The starting design was a 69-residue minibinder against a STAS/SEC14 domain-containing protein from Roseateles. It lay across a largely loop-built surface, using its second and third helices and an adjoining loop.

Target: MKRDIHTYVGGPFRAHGQIEMWREGDVIRLRGQGPFNREAVLGLGAAMADLLTRDPPPAVFGDILELRGSMVTSPDSMEELGQFMARMAAHRSPPVAVAYVAGPEVEGRDFMLPLFEALYQKHGRRFGAFGSLDDAKAWMAEQLKKATAKDSA

Starting design: MSEKELKKEYKEYLKKFEKKFPTYMKYIKENGLEEELRDFFIMILKQKGIPIPISKKEFEKLLYNFLSK

This is the structural model for those sequences.
Amino acid sequence: MKRDIHTYVGGPFRAHGQIEMWREGDVIRLRGQGPFNREAVLGLGAAMADLLTRDPPPAVFGDILELRGSMVTSPDSMEELGQFMARMAAHRSPPVAVAYVAGPEVEGRDFMLPLFEALYQKHGRRFGAFGSLDDAKAWMAEQLKKATAKDSA
Amino acid sequence: MSEKELKKEYKEYLKKFEKKFPTYMKYIKENGLEEELRDFFIMILKQKGIPIPISKKEFEKLLYNFLSK
Repeated sequence: MKRDIHTYVGGPFRAHGQIEMWREGDVIRLRGQGPFNREAVLGLGAAMADLLTRDPPPAVFGDILELRGSMVTSPDSMEELGQFMARMAAHRSPPVAVAYVAGPEVEGRDFMLPLFEALYQKHGRRFGAFGSLDDAKAWMAEQLKKATAKDSA
Repeated sequence: MSEKELKKEYKEYLKKFEKKFPTYMKYIKENGLEEELRDFFIMILKQKGIPIPISKKEFEKLLYNFLSK
């Protein structure tokens, strides 16, 4: 079941951009159409919390975010994303890895990717960026396999 | 570098930025988000190691004037 962040935004300020998400086994899939503002990140957090509660993945899972349009966003959006990651880790198992899929046509890709990488690493997530979904899926499968093997040891 | 020369550099970089990020600039302009642009541009300058020795108020004025054209 796909979840759209606009269903979850109820504050006085409008979310900009579109984000939908759904679970595929041990991967949470997201599709985003940017640019995104802080309100979009709030909607992402609410939608993800609902998804993880009502359709929980295994304890070892990852996120794959496909991006279109623009990846450019403001520092307050980045801060809100970090706060979401911290709140998530306080209440449940976080994803072990996050993959962004962005082709060369995505505005701001090369500029924003290092900033996102630093943010995810600060919050204990492995981060990868890929030009195709297939490459992201292959990388994610490897990350989840490594994390599962570590838990069994 | 003098404050005048630095402001000229900022204006030139903003022009390059506007050409590089037209989708984001459209969003900024359509919603009147000068403070969001200021904060984003400060983040870029810091990441590139470019100093901001002018006051926050002077920097905001430069951005406001840029967006008004």

Binder Phe21 packed against target Val72, Glu107 and Gly108. From helix 2, binder Thr23 and Tyr24 hydrogen-bonded to target Glu107, while binder Tyr27 rested on target His16 and Pro35. Helix 3 placed binder Glu36, Asp39, Phe40, Met43 and Ile44 along target Val72, Ser74, Pro75, Phe111 and Leu115.

All structures and binding outcomes here were computed, not measured. Each candidate was compared with the baseline, the best design up to that point. Below, residues belong to the binder unless marked as the target's.

The first candidate carried T23S+I44V. Thr23 had touched target Ser70 and hydrogen-bonded to target Glu107, including through the backbone; Ile44 had packed on target Phe111. When these changes were introduced, the predicted complex was tighter, and the candidate became the baseline. Ser23 kept only the backbone bond, Val44 still met target Phe111, and Phe40 gained target Pro75. Smaller side chains may have allowed closer seating, but neither change could be credited alone.

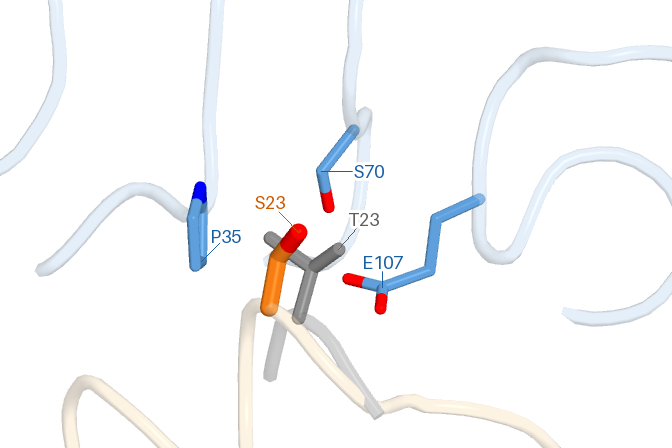
T23S near target Pro35, Ser70 and Glu107, with the old side chain gray, the new one orange and target residues blue. Here and below, any dashes link polar atoms that lie close in one sampled model; the discussion ignores those that don't recur across predictions.

M43R replaced a methionine lying against target Pro75, Phe111 and Leu115. Making this change sent predicted binding sharply down, and it was dropped. No reliable pose emerged, probably because a charged group was poorly suited to this nonpolar patch.

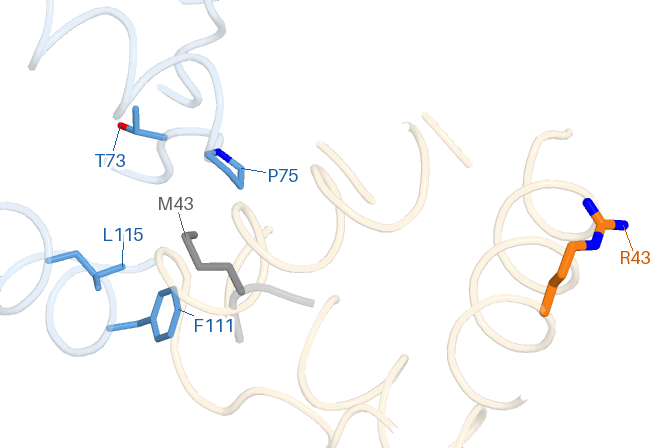
M43R laid onto the earlier pose, with target Thr73, Pro75, Phe111 and Leu115.

In P22M+Y27M, Pro22 had only grazed target Glu107, whereas Tyr27 had packed on target His16 and Pro35 and hydrogen-bonded to target Asn37. As a result of the pair, much predicted affinity was lost, and the baseline stood. The binder could not be placed with confidence. Losing either the proline's rigidity or the tyrosine's ring and hydroxyl could have been responsible.

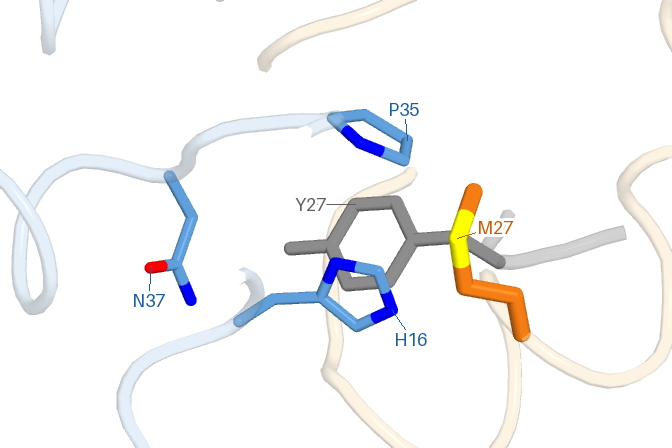
Y27M laid onto the earlier pose, with target His16, Pro35 and Asn37.

V44Y put a large aromatic residue where valine had touched target Phe111. In comparison to the baseline, this candidate showed a gain in predicted affinity and was carried forward. Tyr44 itself made no stable target contact. Asn31 reached target His16 and Phe40 added target Thr73 and Ser74, while Met43 left target Pro75 and Phe111, and Gln47 also left target Phe111. The benefit therefore seemed indirect, perhaps a reseating of the helices.

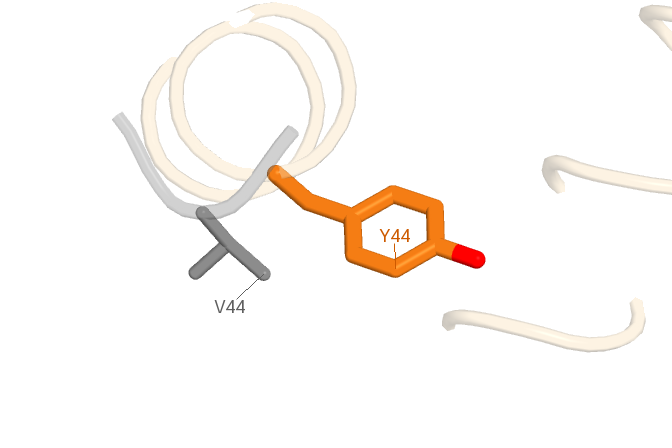
V44Y, with the old binder laid onto the new pose and no target residue close enough to draw.

Y24F removed the hydroxyl from a tyrosine that packed on target Pro35 and Val72 and shared a backbone hydrogen bond with target Glu107. Predicted binding was greatly diminished, and Tyr24 was retained. The candidate had no dependable pose. Phenylalanine keeps the ring and backbone, so the hydroxyl apparently mattered, although the contacts did not show why.

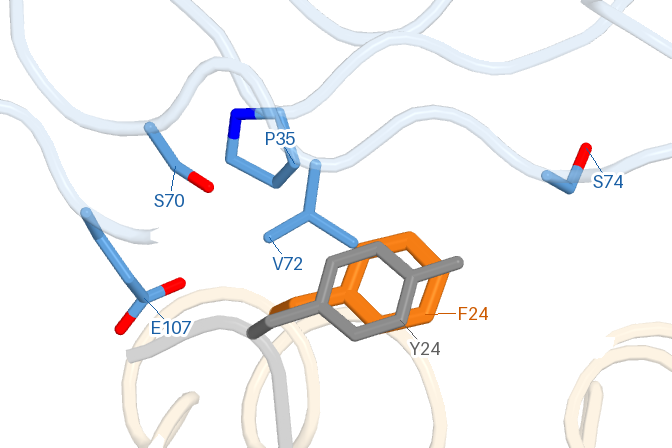
Y24F with target Pro35, Ser70, Val72, Ser74 and Glu107.

S23A+Y24F altered both residues with backbone bonds to target Glu107, including the tyrosine resting on target Pro35 and Val72. With both changes introduced, the modelled complex was far weaker, and they were discarded. Placement was again uncertain. Y24F alone had done similar damage, so the alanine's share could not be judged.

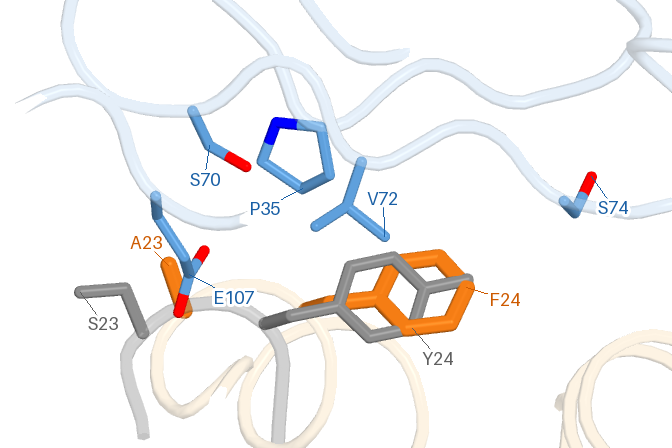
S23A+Y24F with target Pro35, Ser70, Val72, Ser74 and Glu107.

S23A+M43A shortened the serine bonded to target Glu107 and the methionine that now packed only on target Leu115. Predicted binding went down steeply, leaving the baseline in place. No convincing arrangement was found. Alanine probably could not reach target Leu115, but the two effects were not separable.

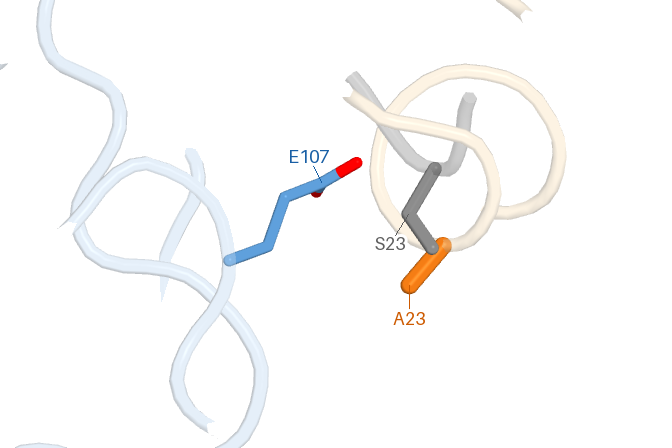
S23A with target Glu107.

E34I changed a helix 3 glutamate that had no persistent target contact. The result was a large loss of predicted affinity, and the change was rejected. Ile34 also stayed off the target, and Met43 regained target Phe111, so the contacts did not explain the loss. A β-branched, nonpolar residue may have disturbed the binder's own helix.

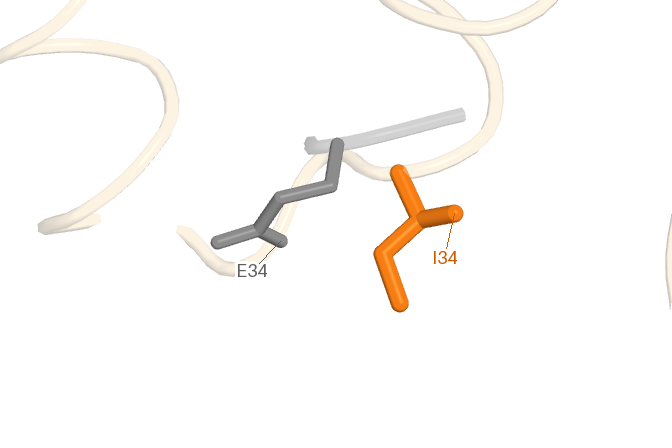
E34I, with no target residue near enough to draw.

S23A was then made alone, at the residue whose backbone bonded to target Glu107. Relative to the baseline, it showed a large loss of predicted affinity and was not kept. Ala23 preserved that bond, although Asn31 lost target His16. The hydroxyl shared by serine and threonine may have helped organize the start of helix 2.

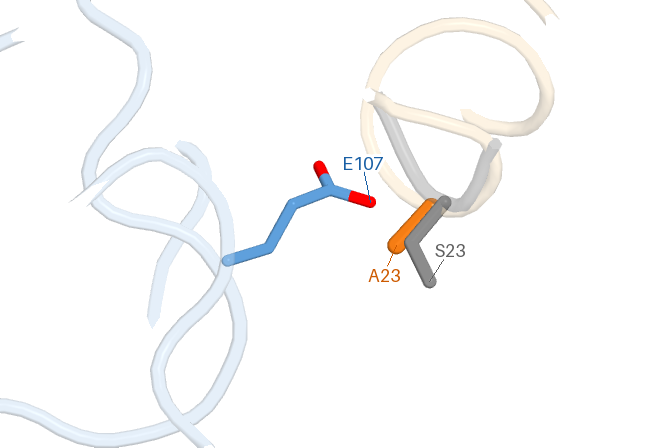
S23A with target Glu107.

E35K reversed the charge at a helix 3 position without lasting target contact. Predicted binding was enhanced, and this candidate became the baseline. Lys35 made no lasting contact either, so direct interactions offered no explanation. Longer-range electrostatics was one possibility, since the neighboring Glu36 lay close to the like-charged target Asp76.

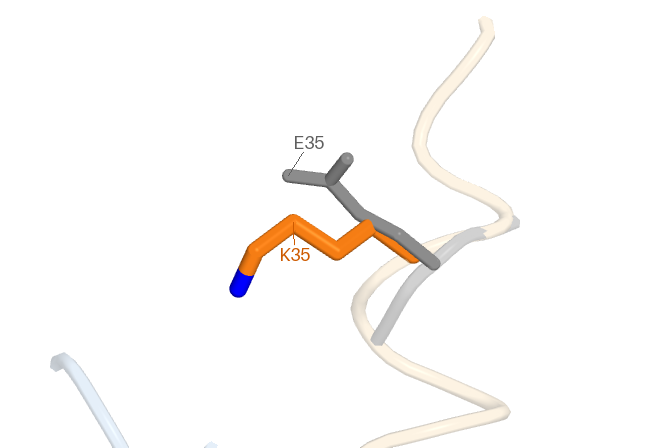
E35K, with no target residue within drawing range.

S23A was repeated on this baseline, where Ser23 still made its backbone bond to target Glu107. With alanine introduced, the predicted complex was much weaker, and serine stayed. Ala23 kept the bond and touched target Pro35; Phe40 gained target Met112, and Met43 regained target Pro75 and Phe111. However, Tyr27 lost target Pro35, Asn31 lost target His16 and Phe40 lost target Thr73. The binder appeared to have shifted, with the new packing failing to compensate.

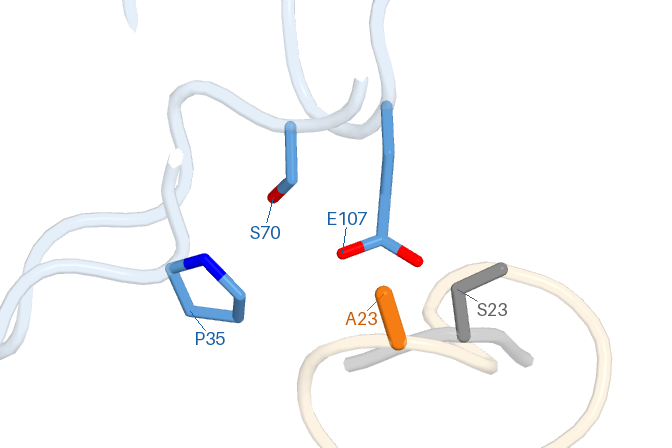
S23A with target Pro35, Ser70 and Glu107.

F40L replaced the ring that spanned target Val72, Thr73, Ser74, Pro75 and Phe111. Making this change lowered predicted binding markedly, so it was set aside. Leu40 reached only target Pro75 and Phe111; Met43 picked up target Pro75, and Asn31 lost target His16. Leucine was evidently hydrophobic without being broad enough to cover the target loop.

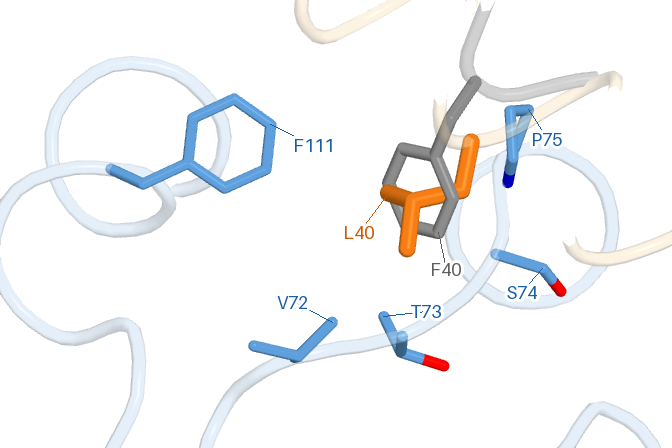
F40L with target Val72, Thr73, Ser74, Pro75 and Phe111.

Y24F was revisited with Lys35 present, Tyr24 still contacting target Pro35, Val72 and Glu107. As a result, predicted affinity was largely lost, and the baseline was unchanged. Once more no trustworthy pose formed, strengthening the inference that this position needed the tyrosine hydroxyl.

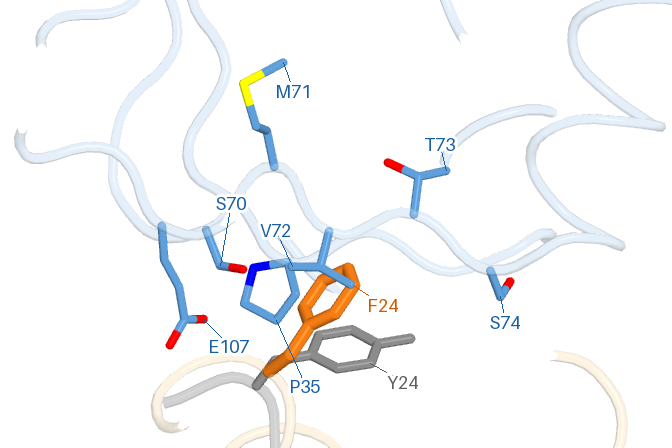
Y24F laid onto the earlier pose, with target Pro35, Ser70, Met71, Val72, Thr73, Ser74 and Glu107.

F59M changed a helix 4 residue with no regular target contact. In comparison to the baseline, the candidate showed essentially no change in predicted affinity and was not adopted. Met59 likewise stayed clear of the target, and one bulky nonpolar residue presumably served about as well as the other.

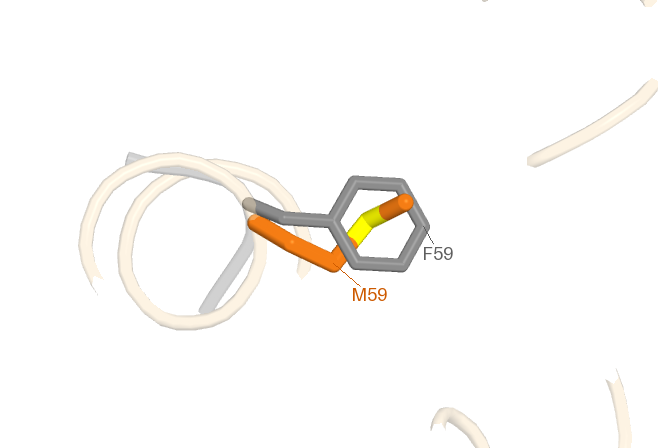
F59M, with no target residue close enough to draw.

Q47S shortened a helix 3 glutamine that just brushed target Leu115. Predicted binding was diminished, and Gln47 was retained. Ser47 made no consistent target contact, and Met43 also lost target Leu115. The longer glutamine may have supported the methionine at this edge of the interface.

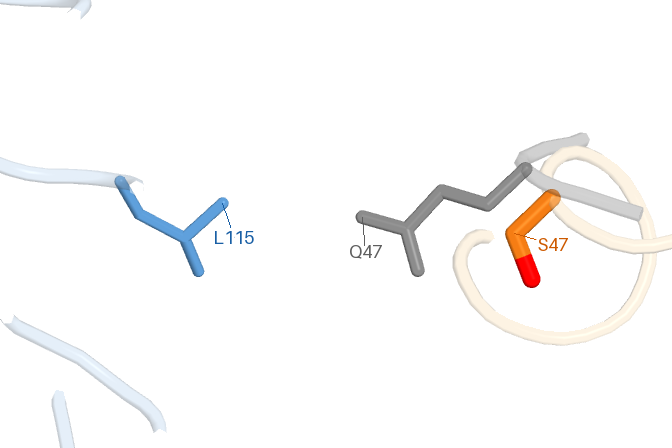
Q47S with target Leu115.

In Y27W+E36A, Tyr27 had packed on target His16 and Pro35 and hydrogen-bonded to the histidine, while Glu36 had rested on target Ser74 near target Asp76. When both changes were introduced, the predicted complex was far weaker, and neither was kept. No pose could be assigned confidently. Any relief of charge repulsion may have been outweighed by tryptophan's bulk, the missing hydroxyl or lost packing on target Ser74.

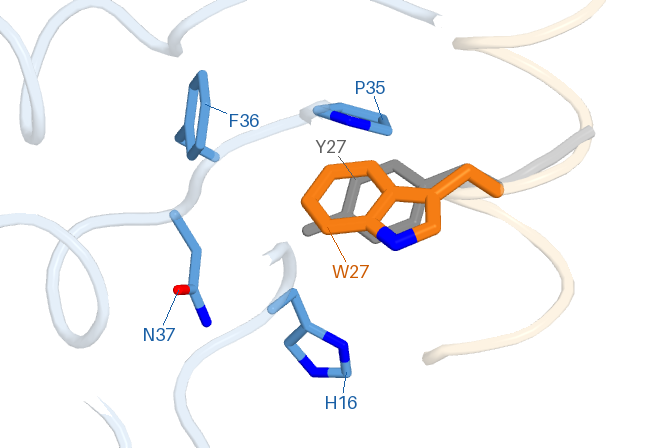
Y27W with target His16, Pro35, Phe36 and Asn37.

The best design overall carried T23S+E35K+V44Y. It had a confidently modelled interface and far stronger predicted binding than the starting design.

Final design: MSEKELKKEYKEYLKKFEKKFPSYMKYIKENGLEKELRDFFIMYLKQKGIPIPISKKEFEKLLYNFLSK

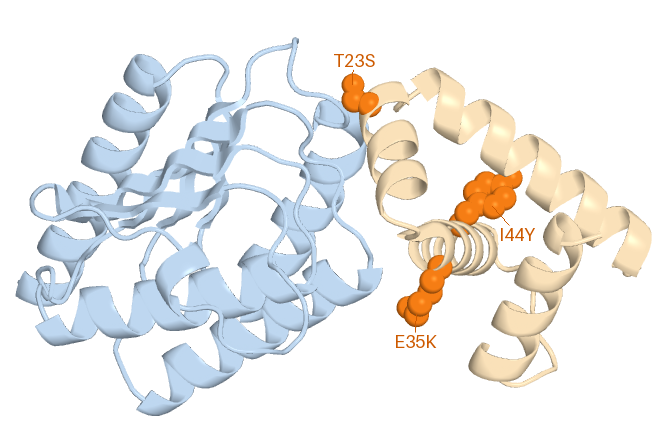
The whole final complex, with the target pale blue, the binder pale orange and side chains differing from the start as orange spheres.

For this target, the predictions favored aromatic packing across its loops, together with backbone hydrogen bonds from positions 23 and 24 to target Glu107. Position 23 favored a small hydroxyl-bearing side chain, position 24 tyrosine over target Pro35 and Val72, and position 40 a broad ring reaching from target Val72 to Phe111. Met43, apparently supported by Gln47, supplied nonpolar contact with target Leu115. Tyr27 covered target His16 and Pro35, though it was only replaced alongside other changes. Phe21, Asn31, Glu36 and Asp39 completed the interface but were not tested individually. Outside direct contact, Lys35 and Tyr44 were preferred. The predictions argued against alanine at 23, phenylalanine at 24, isoleucine at 34, leucine at 40, arginine at 43 and serine at 47.